Student: The target is an NAD(P)-dependent oxidoreductase from Escherichia coli.

Target sequence: GYWGESHGCELQGKRIGLVGYGNIGKILAKRLSGFDVELLAFDKQPDYQVADKAGVQFVSIEDIFMQSHVIIVLLPFSSGLENFISHKYLSMMRNGALIINVARGKLLD

Starting antibody Fv: VH: QVQLVQSGAEVKKPGASVKVSCKASGYTFTNHPINWVRQAPGQGLEWIGWINLPQDYIKYNEKFKGRVTMTRDTSISTAYMELSRLRSDDTAVYYCATPEYERPNSLEYWGQGTLVTVSS VL: DIQMTQSPSSLSASVGDRVTITCKASQNIRSFLAWFQQKPGKAPKALIYSSRFLYSGVPSRFSGSGSGTDFTLTISSLQPEDFATYYCQQNYKPPYTFGQGTKLEIK

A model of the two together, with the target as the first chain:
């Protein structure tokens, strides 16, 4: 009933920002392409061909946080990425924006 | 220090083709597209298109479809733009430009420009 | 194609003046707008990305604002080296179109 439906029903017409466009990001973008959503991504090594087929636009990390209604962090955990998602970027988020951290732990400040 | 160095000025007759080169240094050539932009004398800037790796993925302004070919040679870090069936209104300075990885949708670094003059 | 219209086409100003240049998009481009400065005989120089963020090395007297369709570039205190032509560009959807330019001249 009320447990998850209100969140899922609100994705239509929203901008979803992917931080990381590796294997998981590509799979997620492909599945999301079936919805009426705008897909944005940031990656150090953009795969433009695959992104274009999925309707994904590469943008800066600032654009991800500033533009997105939902931000999904998919960066693989590794040394040097601790606190990558800093207070600076979090302060750019839209009011009411949702952040989902799949990579867990040390990527968020 | 990213640097884009273009080939020299060219003079062509209507109906001919021109091929402009853009040599990149100071960054990884294959990570981001090389964009091509032109500027007719006394006029504004016009985006022509871009090309990227690994499979020569290309987007361009449909205005130039059928007349523009973008290629590159990764062994010498050089991109090329060829414009065929030249007309007098193709007289312009042609620029290459590229982003850096932090801002993939930007035109952060520009070549010095290549003047192409088309006169009968 | 998304059309970009700049205003004014030209203006004259004195050193120390505050200058505002506007750019209007024919459709919503979110904040995917860049500003460039070009001096005669030179390639354009990138000033601002994503409507409001300065590139490294750009003086803080430059600022940008706007979202959707209406955008501004402001120079808070004009310096002699700021006399140039300024262009906006949308990078939301290809073709990535430019405005027609605004020539800023010394009064």
């Amino acid at each position: 009933g009320y447990w998850g439906e209100s969140h899922g029903c609100e994705l239509q017409g929203k901008r979803i920002g992917l931080v990381g466009y590796g294997n998981i990001g590509k799979i997620l973008a492909k599945r999301l392409s079936g919805f009426d959503v705008e897909l944005l991504a940031f990656d150090k090594q953009p795969d433009y061909q695959v992104a274009d087929k999925a309707g994904v636009q590469f943008v800066s990390i600032e654009d991800i946080f500033m533009q997105s209604h939902v931000i999904i962090v998919l960066l693989p955990f590794s040394s040097g990425l601790e606190n990558f998602i800093s207070h600076k970027y979090l302060s750019m988020m839209r009011n009411g924006a949702l952040i989902i951290n799949v990579a867990r732990g040390k990527l968020l400040d | 220090q990213v640097q884009l160095v273009q080939s020299g000025a060219e003079v062509k007759k209507p109906g001919a083709s021109v091929k402009v080169s853009c040599k990149a240094s100071g960054y990884t050539f294959t990570n981001h597209p090389i964009n091509w932009v032109r500027q007719a004398p006394g006029q504004g800037l016009e985006w022509i298109g871009w090309i990227n790796l690994p499979q020569d993925y290309i987007k361009y302004n449909e205005k130039f479809k059928g007349r523009v070919t973008m290629t590159r040679d990764t062994s010498i870090s050089t991109a090329y733009m060829e414009l065929s069936r030249l007309r007098s209104d193709d007289t312009a300075v042609y620029y290459c430009a590229t982003p850096e990885y932090e801002r993939p949708n930007s035109l952060e670094y520009w070549g010095q420009g290549t003047l192409v003059t088309v006169s009968s | 194609d998304i059309q970009m219209t700049q205003s004014p086409s030209s203006l004259s100003a004195s050193v120390g003046d505050r200058v505002t240049i506007t750019c209007k998009a024919s459709q919503n481009i979110r904040s995917f707008l860049a500003w460039f400065q070009q001096k005669p005989g030179k390639a354009p120089k990138a000033l601002i990305y994503s409507s409001r963020f300065l590139y490294s090395g750009v003086p803080s007297r430059f600022s940008g604002s706007g979202s959707g369709t209406d955008f501004t570039l402001t120079i808070s205190s004009l310096q002699p080296e700021d006399f140039a032509t300024y262009y906006c560009q949308q990078n939301y959807k290809p073709p990535y179109t430019f405005g027609q330019g605004t020539k800023l001249e010394i009064k």

Tutor: All structures and outcomes here are computational predictions, not experimental measurements.

Student: Numbering each chain sequentially, what does VH P33S + VL S50I do?

Tutor: It ranks far worse. In the parent sequence, VH P33 rests against target Y48 and VL S50 hydrogen-bonds to target D63. Isoleucine has no hydroxyl for that bond, but the design has no reliable pose, so the cause is uncertain.

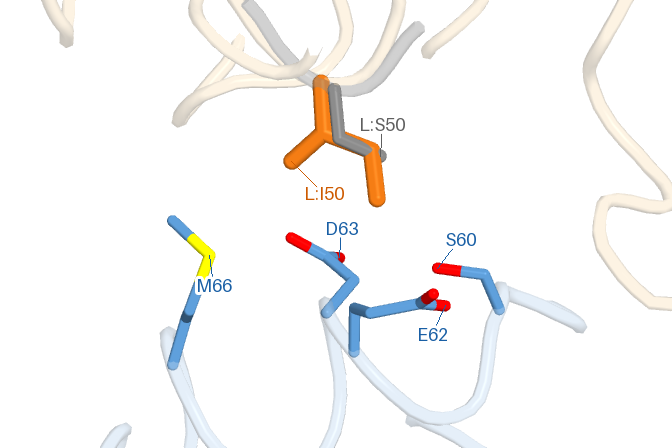
VL S50I near target S60, E62, D63 and M66, with the old side chain gray, the new orange and the target blue. Only one of the repeated predictions is pictured each time, with dashes for its possible hydrogen bonds; some don't hold up in repeat predictions, and the text doesn't count them.

Student: What about VH R103S + VL Y49A?

Tutor: This comes out far behind, with no convincing placement. VH R103 only grazes target S60, whereas framework VL Y49 packs against and hydrogen-bonds to target E62. Removing the tyrosine seems the likelier cost.

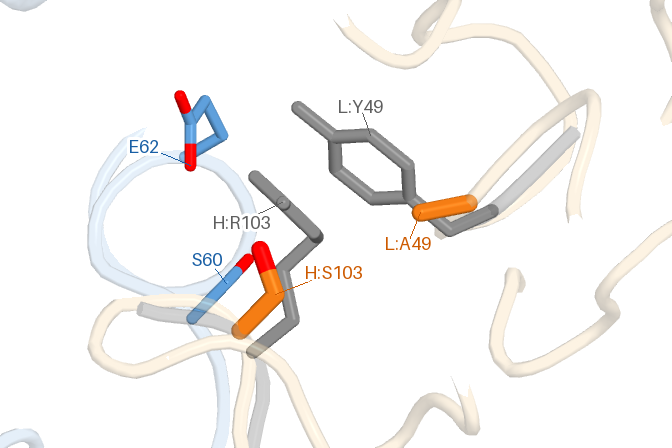
VL Y49A and VH R103S beside target S60 and E62.

Student: And VL N91E + VL Y92L?

Tutor: The modelled interaction gets weaker. VL 91 loses its backbone hydrogen bond to target Q57. VL 92 keeps its own, but gives up a bond to target E38. New bonds elsewhere apparently fail to compensate.

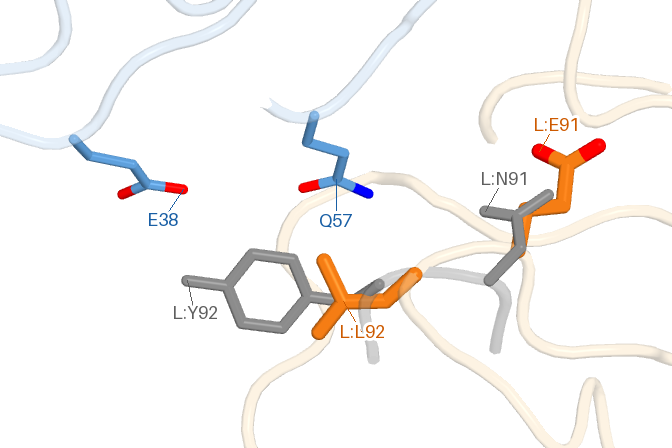
VL N91E and VL Y92L with target E38 and Q57.

Student: How does VH N52I + VL F53L fare?

Tutor: It ranks far worse. VH N52 originally touches target Y48, and the VL F53 ring spans target E62, M66 and M92. The new pose is too uncertain to show which edit matters.

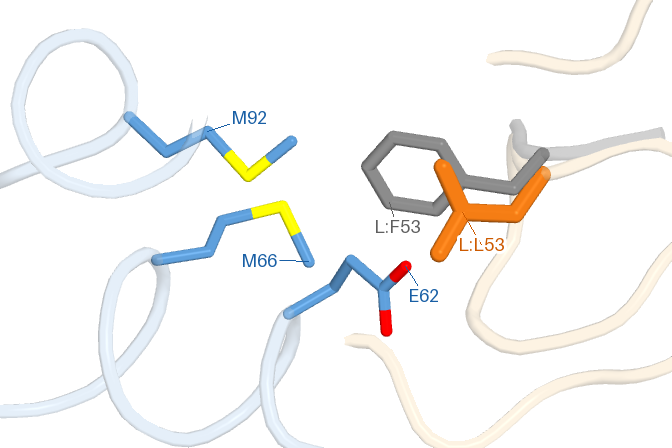
VL F53L, overlaid on the parent pose, near target E62, M66 and M92.

Student: What happens with VL S31M + VL N91K?

Tutor: The ranking hardly moves, so the parent sequence stays. VL M31 trades a hydrogen bond to target Q67 for packing against target M66 and Q67. VL K91 retains the backbone bond to target Q57.

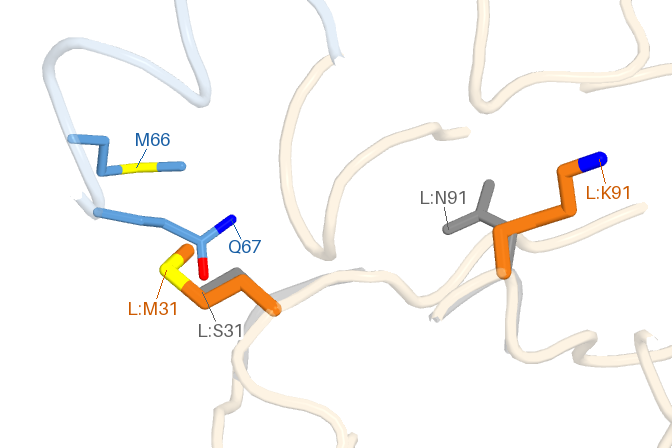
VL S31M and VL N91K, shown with target M66 and Q67.

Student: And VH P33L + VL S31L + VL P94L?

Tutor: That comes out ahead in the prediction, and all three edits enter the parent sequence. VH L33 preserves contact with target Y48, while VL L94 makes no lasting contact. In CDR-L1, VL L31 replaces serine's hydrogen bond with packing against target M66 and Q67. Leucine suits a nonpolar methionine neighbour, but VL M31 packs there too without a net gain, so no single edit earns the credit.

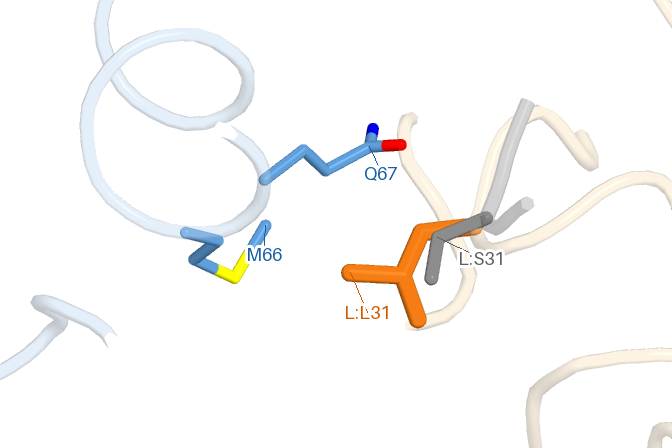
VL S31L beside target M66 and Q67.

Student: What does VH F29N + VL Y92F do?

Tutor: The modelled interaction gets stronger, and both edits carry forward. In CDR-H1, VH N29 meets target Q45, where phenylalanine has no stable contact. VL F92 loses the backbone bond to target Q57. A small amide may suit the polar loop around target Q45, though the edits are not separated.

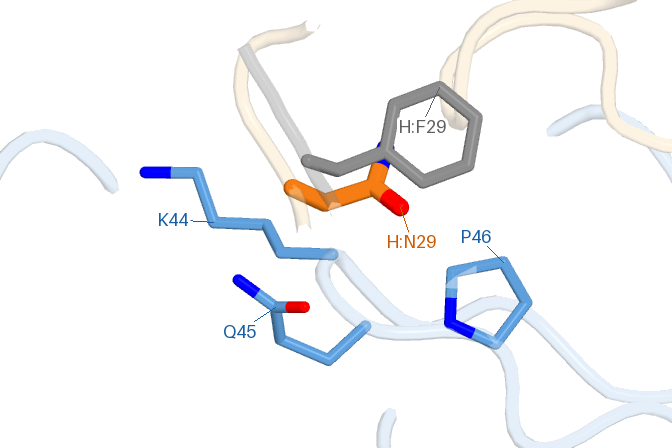
VH F29N near target K44, Q45 and P46.

Student: How about VH D56P + VH Y57M + VL Y49A?

Tutor: It falls far behind. VH P56 still grazes target Q49, and VH M57 still covers target Y48, Q49 and D52. VL A49, however, loses both packing and hydrogen bonding with target E62. That again suggests VL Y49 matters, although VH T30 also loses its bonds to target Q45.

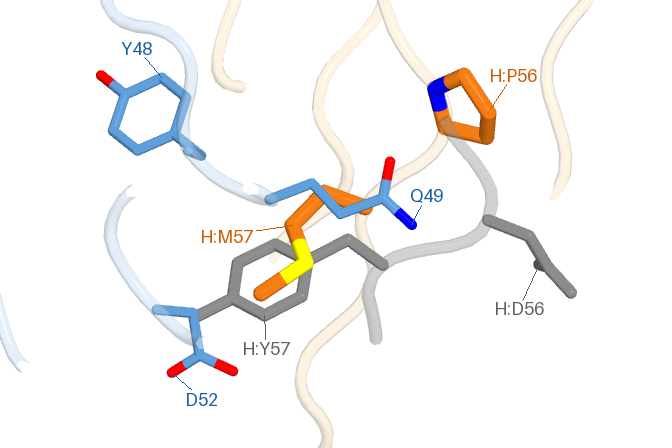
VH D56P and VH Y57M with target Y48, Q49 and D52.

Student: And VH Y57E + VL S50N?

Tutor: This ranks far worse and yields no trustworthy pose. Glutamate replaces a ring lying against target D52, possibly bringing charge repulsion. Asparagine may also fit poorly where VL S50 bonds to target D63.

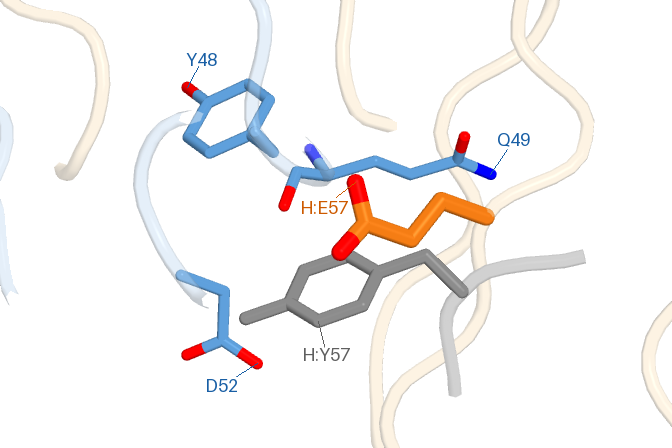
VH Y57E near target Y48, Q49 and D52.

Student: What follows from VH N29Y + VH P104V + VL L31I?

Tutor: The modelled interaction gets much weaker. VH 29 shifts from target Q45 to K44, and VL I31 keeps leucine's partners. In CDR-H3, VH V104 still touches target F58 and V59 but loses packing and a backbone bond with target Y48. Proline's rigid ring may hold the loop in shape for those contacts.

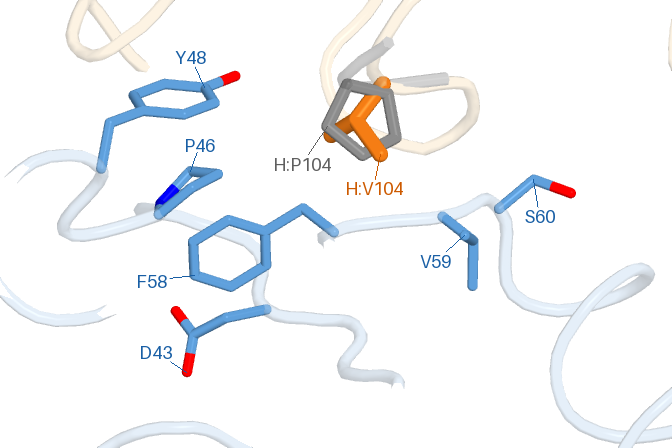
VH P104V among target P46, Y48, F58 and V59.

Student: What about VH N52G + VL R52N?

Tutor: It comes out about level, and neither edit is kept. VH G52 drops a glancing contact with target Y48, and VL N52 no longer reaches target M66. Both contacts look dispensable, though a new backbone bond from VH D56 to target Q49 may compensate.

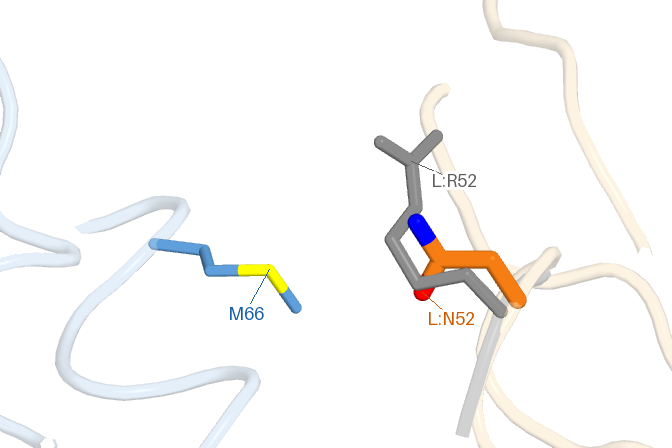
VL R52N beside target M66.

Student: And VH Q55E + VH P104I + VL F53Y?

Tutor: The prediction puts it far behind. VH E55 replaces a hydrogen bond to target D47 with a close approach of negative charges. VH I104, like valine, loses target Y48. VL Y53 keeps target M66 but loses target E62 and M92. Any of these could contribute.

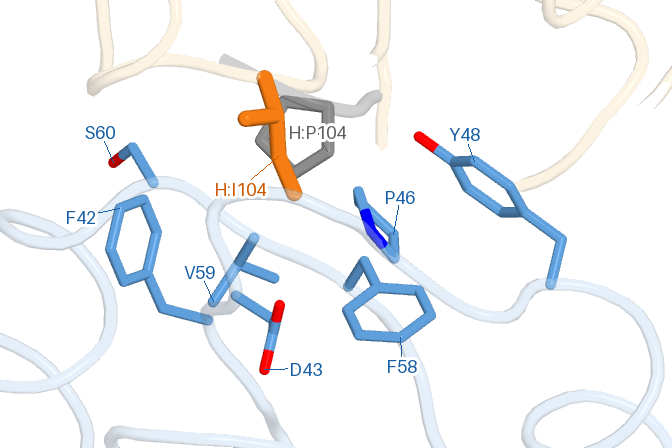
VH P104I among target F42, Y48, F58 and V59.

Student: How does VH Y101Q + VL R30K compare?

Tutor: It ranks much worse. The VH Y101 ring covers target F42, K44 and P46, whereas glutamine reaches only target K44. VL K30 preserves the salt bridge to target E38 and stays near positive target R15, but loses the bond to target Q67. The broader tyrosine and arginine groups probably bridge neighbours more easily.

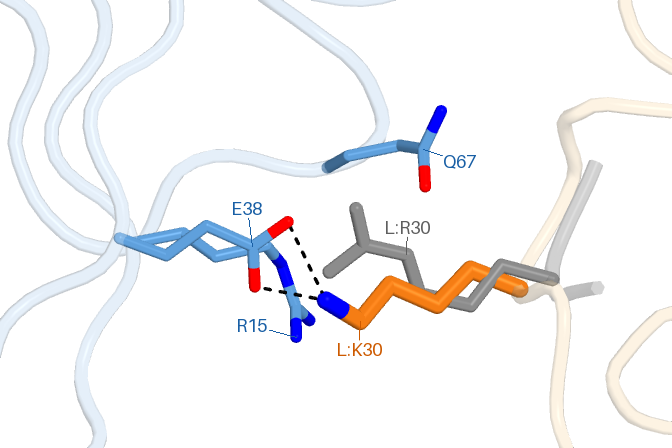
VL R30K with target R15, E38 and Q67.

Student: What does VH Q55E + VL F53I give?

Tutor: The modelled interaction is essentially unchanged, and the parent sequence stands. VH E55 again sits near target D47, now also touching target Q49. VL I53 holds target E62 and M66 while losing target M92. Since VH Q55E is tolerated here, its earlier design more likely suffers from VH P104I or VL F53Y.

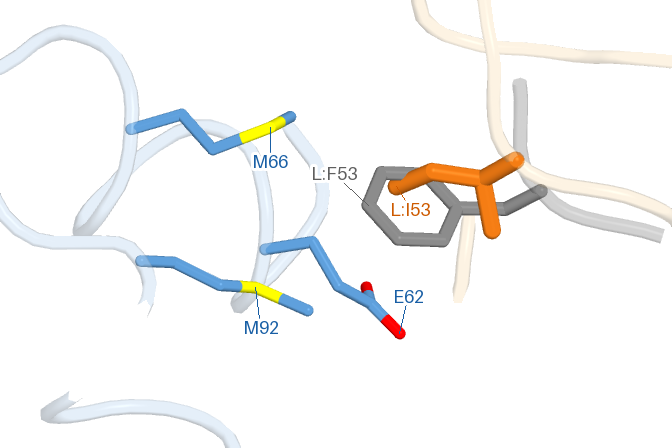
VL F53I near target E62, M66 and M92.

Student: And VH Y57T + VH E102N?

Tutor: That comes out far behind. VH T57 retains target Q49 but loses target Y48 and D52, while VH 102 only skims the target either way. Threonine is plausibly too short to replace the ring.

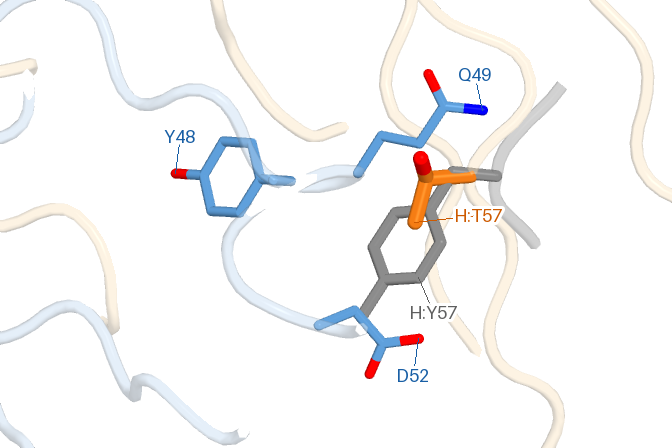
VH Y57T beside target Y48, Q49 and D52.

Student: What about VH Q55L + VH N105V?

Tutor: It ranks far worse, and the antibody sits differently. VH 55 leaves its bond with target D47 to lie against target M92. VH 105 moves from brushing target Q57, F58 and V59 to packing against target R15 and Q67. These contacts reflect the new pose and do not isolate a cause.

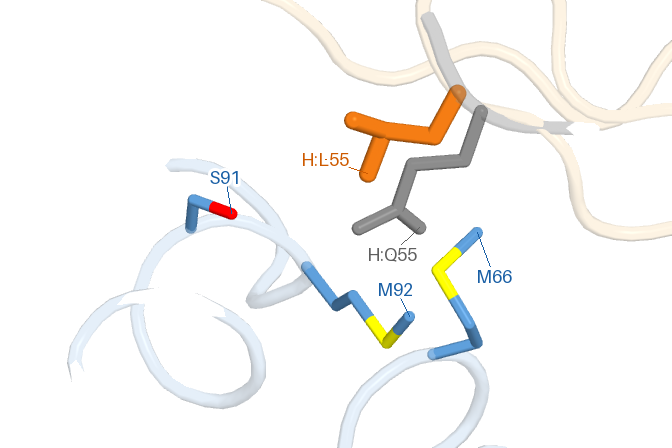
VH Q55L near target M66, S91 and M92, with the parent overlaid on the new pose.

Student: And VH D56G + VL S50A + VL F92W?

Tutor: The modelled interaction becomes far weaker. VL W92 gains packing against target E38 and Q57, plus a backbone bond to the latter. But VL A50 loses the bond to target D63, VH G56 leaves target Q49, and VH T30 and VH P104 lose backbone bonds to the target. Added bulk apparently cannot offset those losses.

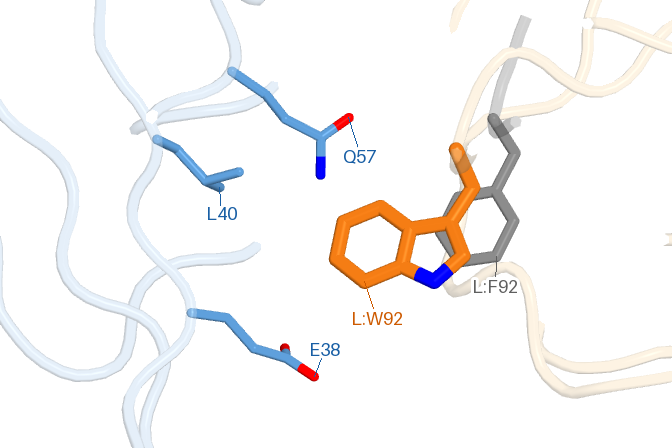
VL F92W with target E38, L40 and Q57.

Student: Which design is best overall?

Tutor: VH F29N + VH P33L + VL S31L + VL Y92F + VL P94L ranks far better than the start, with a confidently predicted interface.

Its sequence: VH: QVQLVQSGAEVKKPGASVKVSCKASGYTNTNHLINWVRQAPGQGLEWIGWINLPQDYIKYNEKFKGRVTMTRDTSISTAYMELSRLRSDDTAVYYCATPEYERPNSLEYWGQGTLVTVSS VL: DIQMTQSPSSLSASVGDRVTITCKASQNIRLFLAWFQQKPGKAPKALIYSSRFLYSGVPSRFSGSGSGTDFTLTISSLQPEDFATYYCQQNFKLPYTFGQGTKLEIK

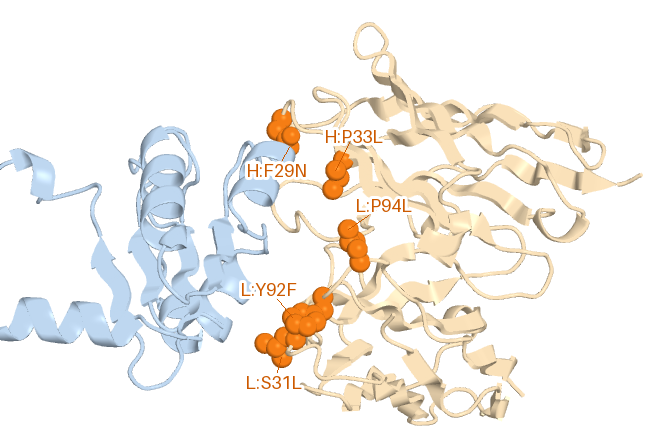
The final complex, with the target pale blue, the binder pale orange and side chains that differ from the start as orange spheres.

Student: What does this target want from a binder?

Tutor: The predictions favor rings around its Y48 loop: VH Y57 against target Y48, Q49 and D52, VH Y101 across target F42, K44 and P46, and VH P104 against target Y48, F58 and V59. VH L33 adds nonpolar packing. Polar residues surround these, with VH N29 and T30 at target Q45, and VH K59 pairing with target D52.

Along the target's E62 to Q67 helix, they favor hydroxyls at VL Y49 and S50 for target E62 and D63, and nonpolar side chains at VL 31, 32 and 53. VL R30 links target E38 and Q67.

They disfavor designs that replace those VH rings, remove those VL hydroxyls or shorten VL R30. Because the edits always come in combination, each single-position preference remains an inference.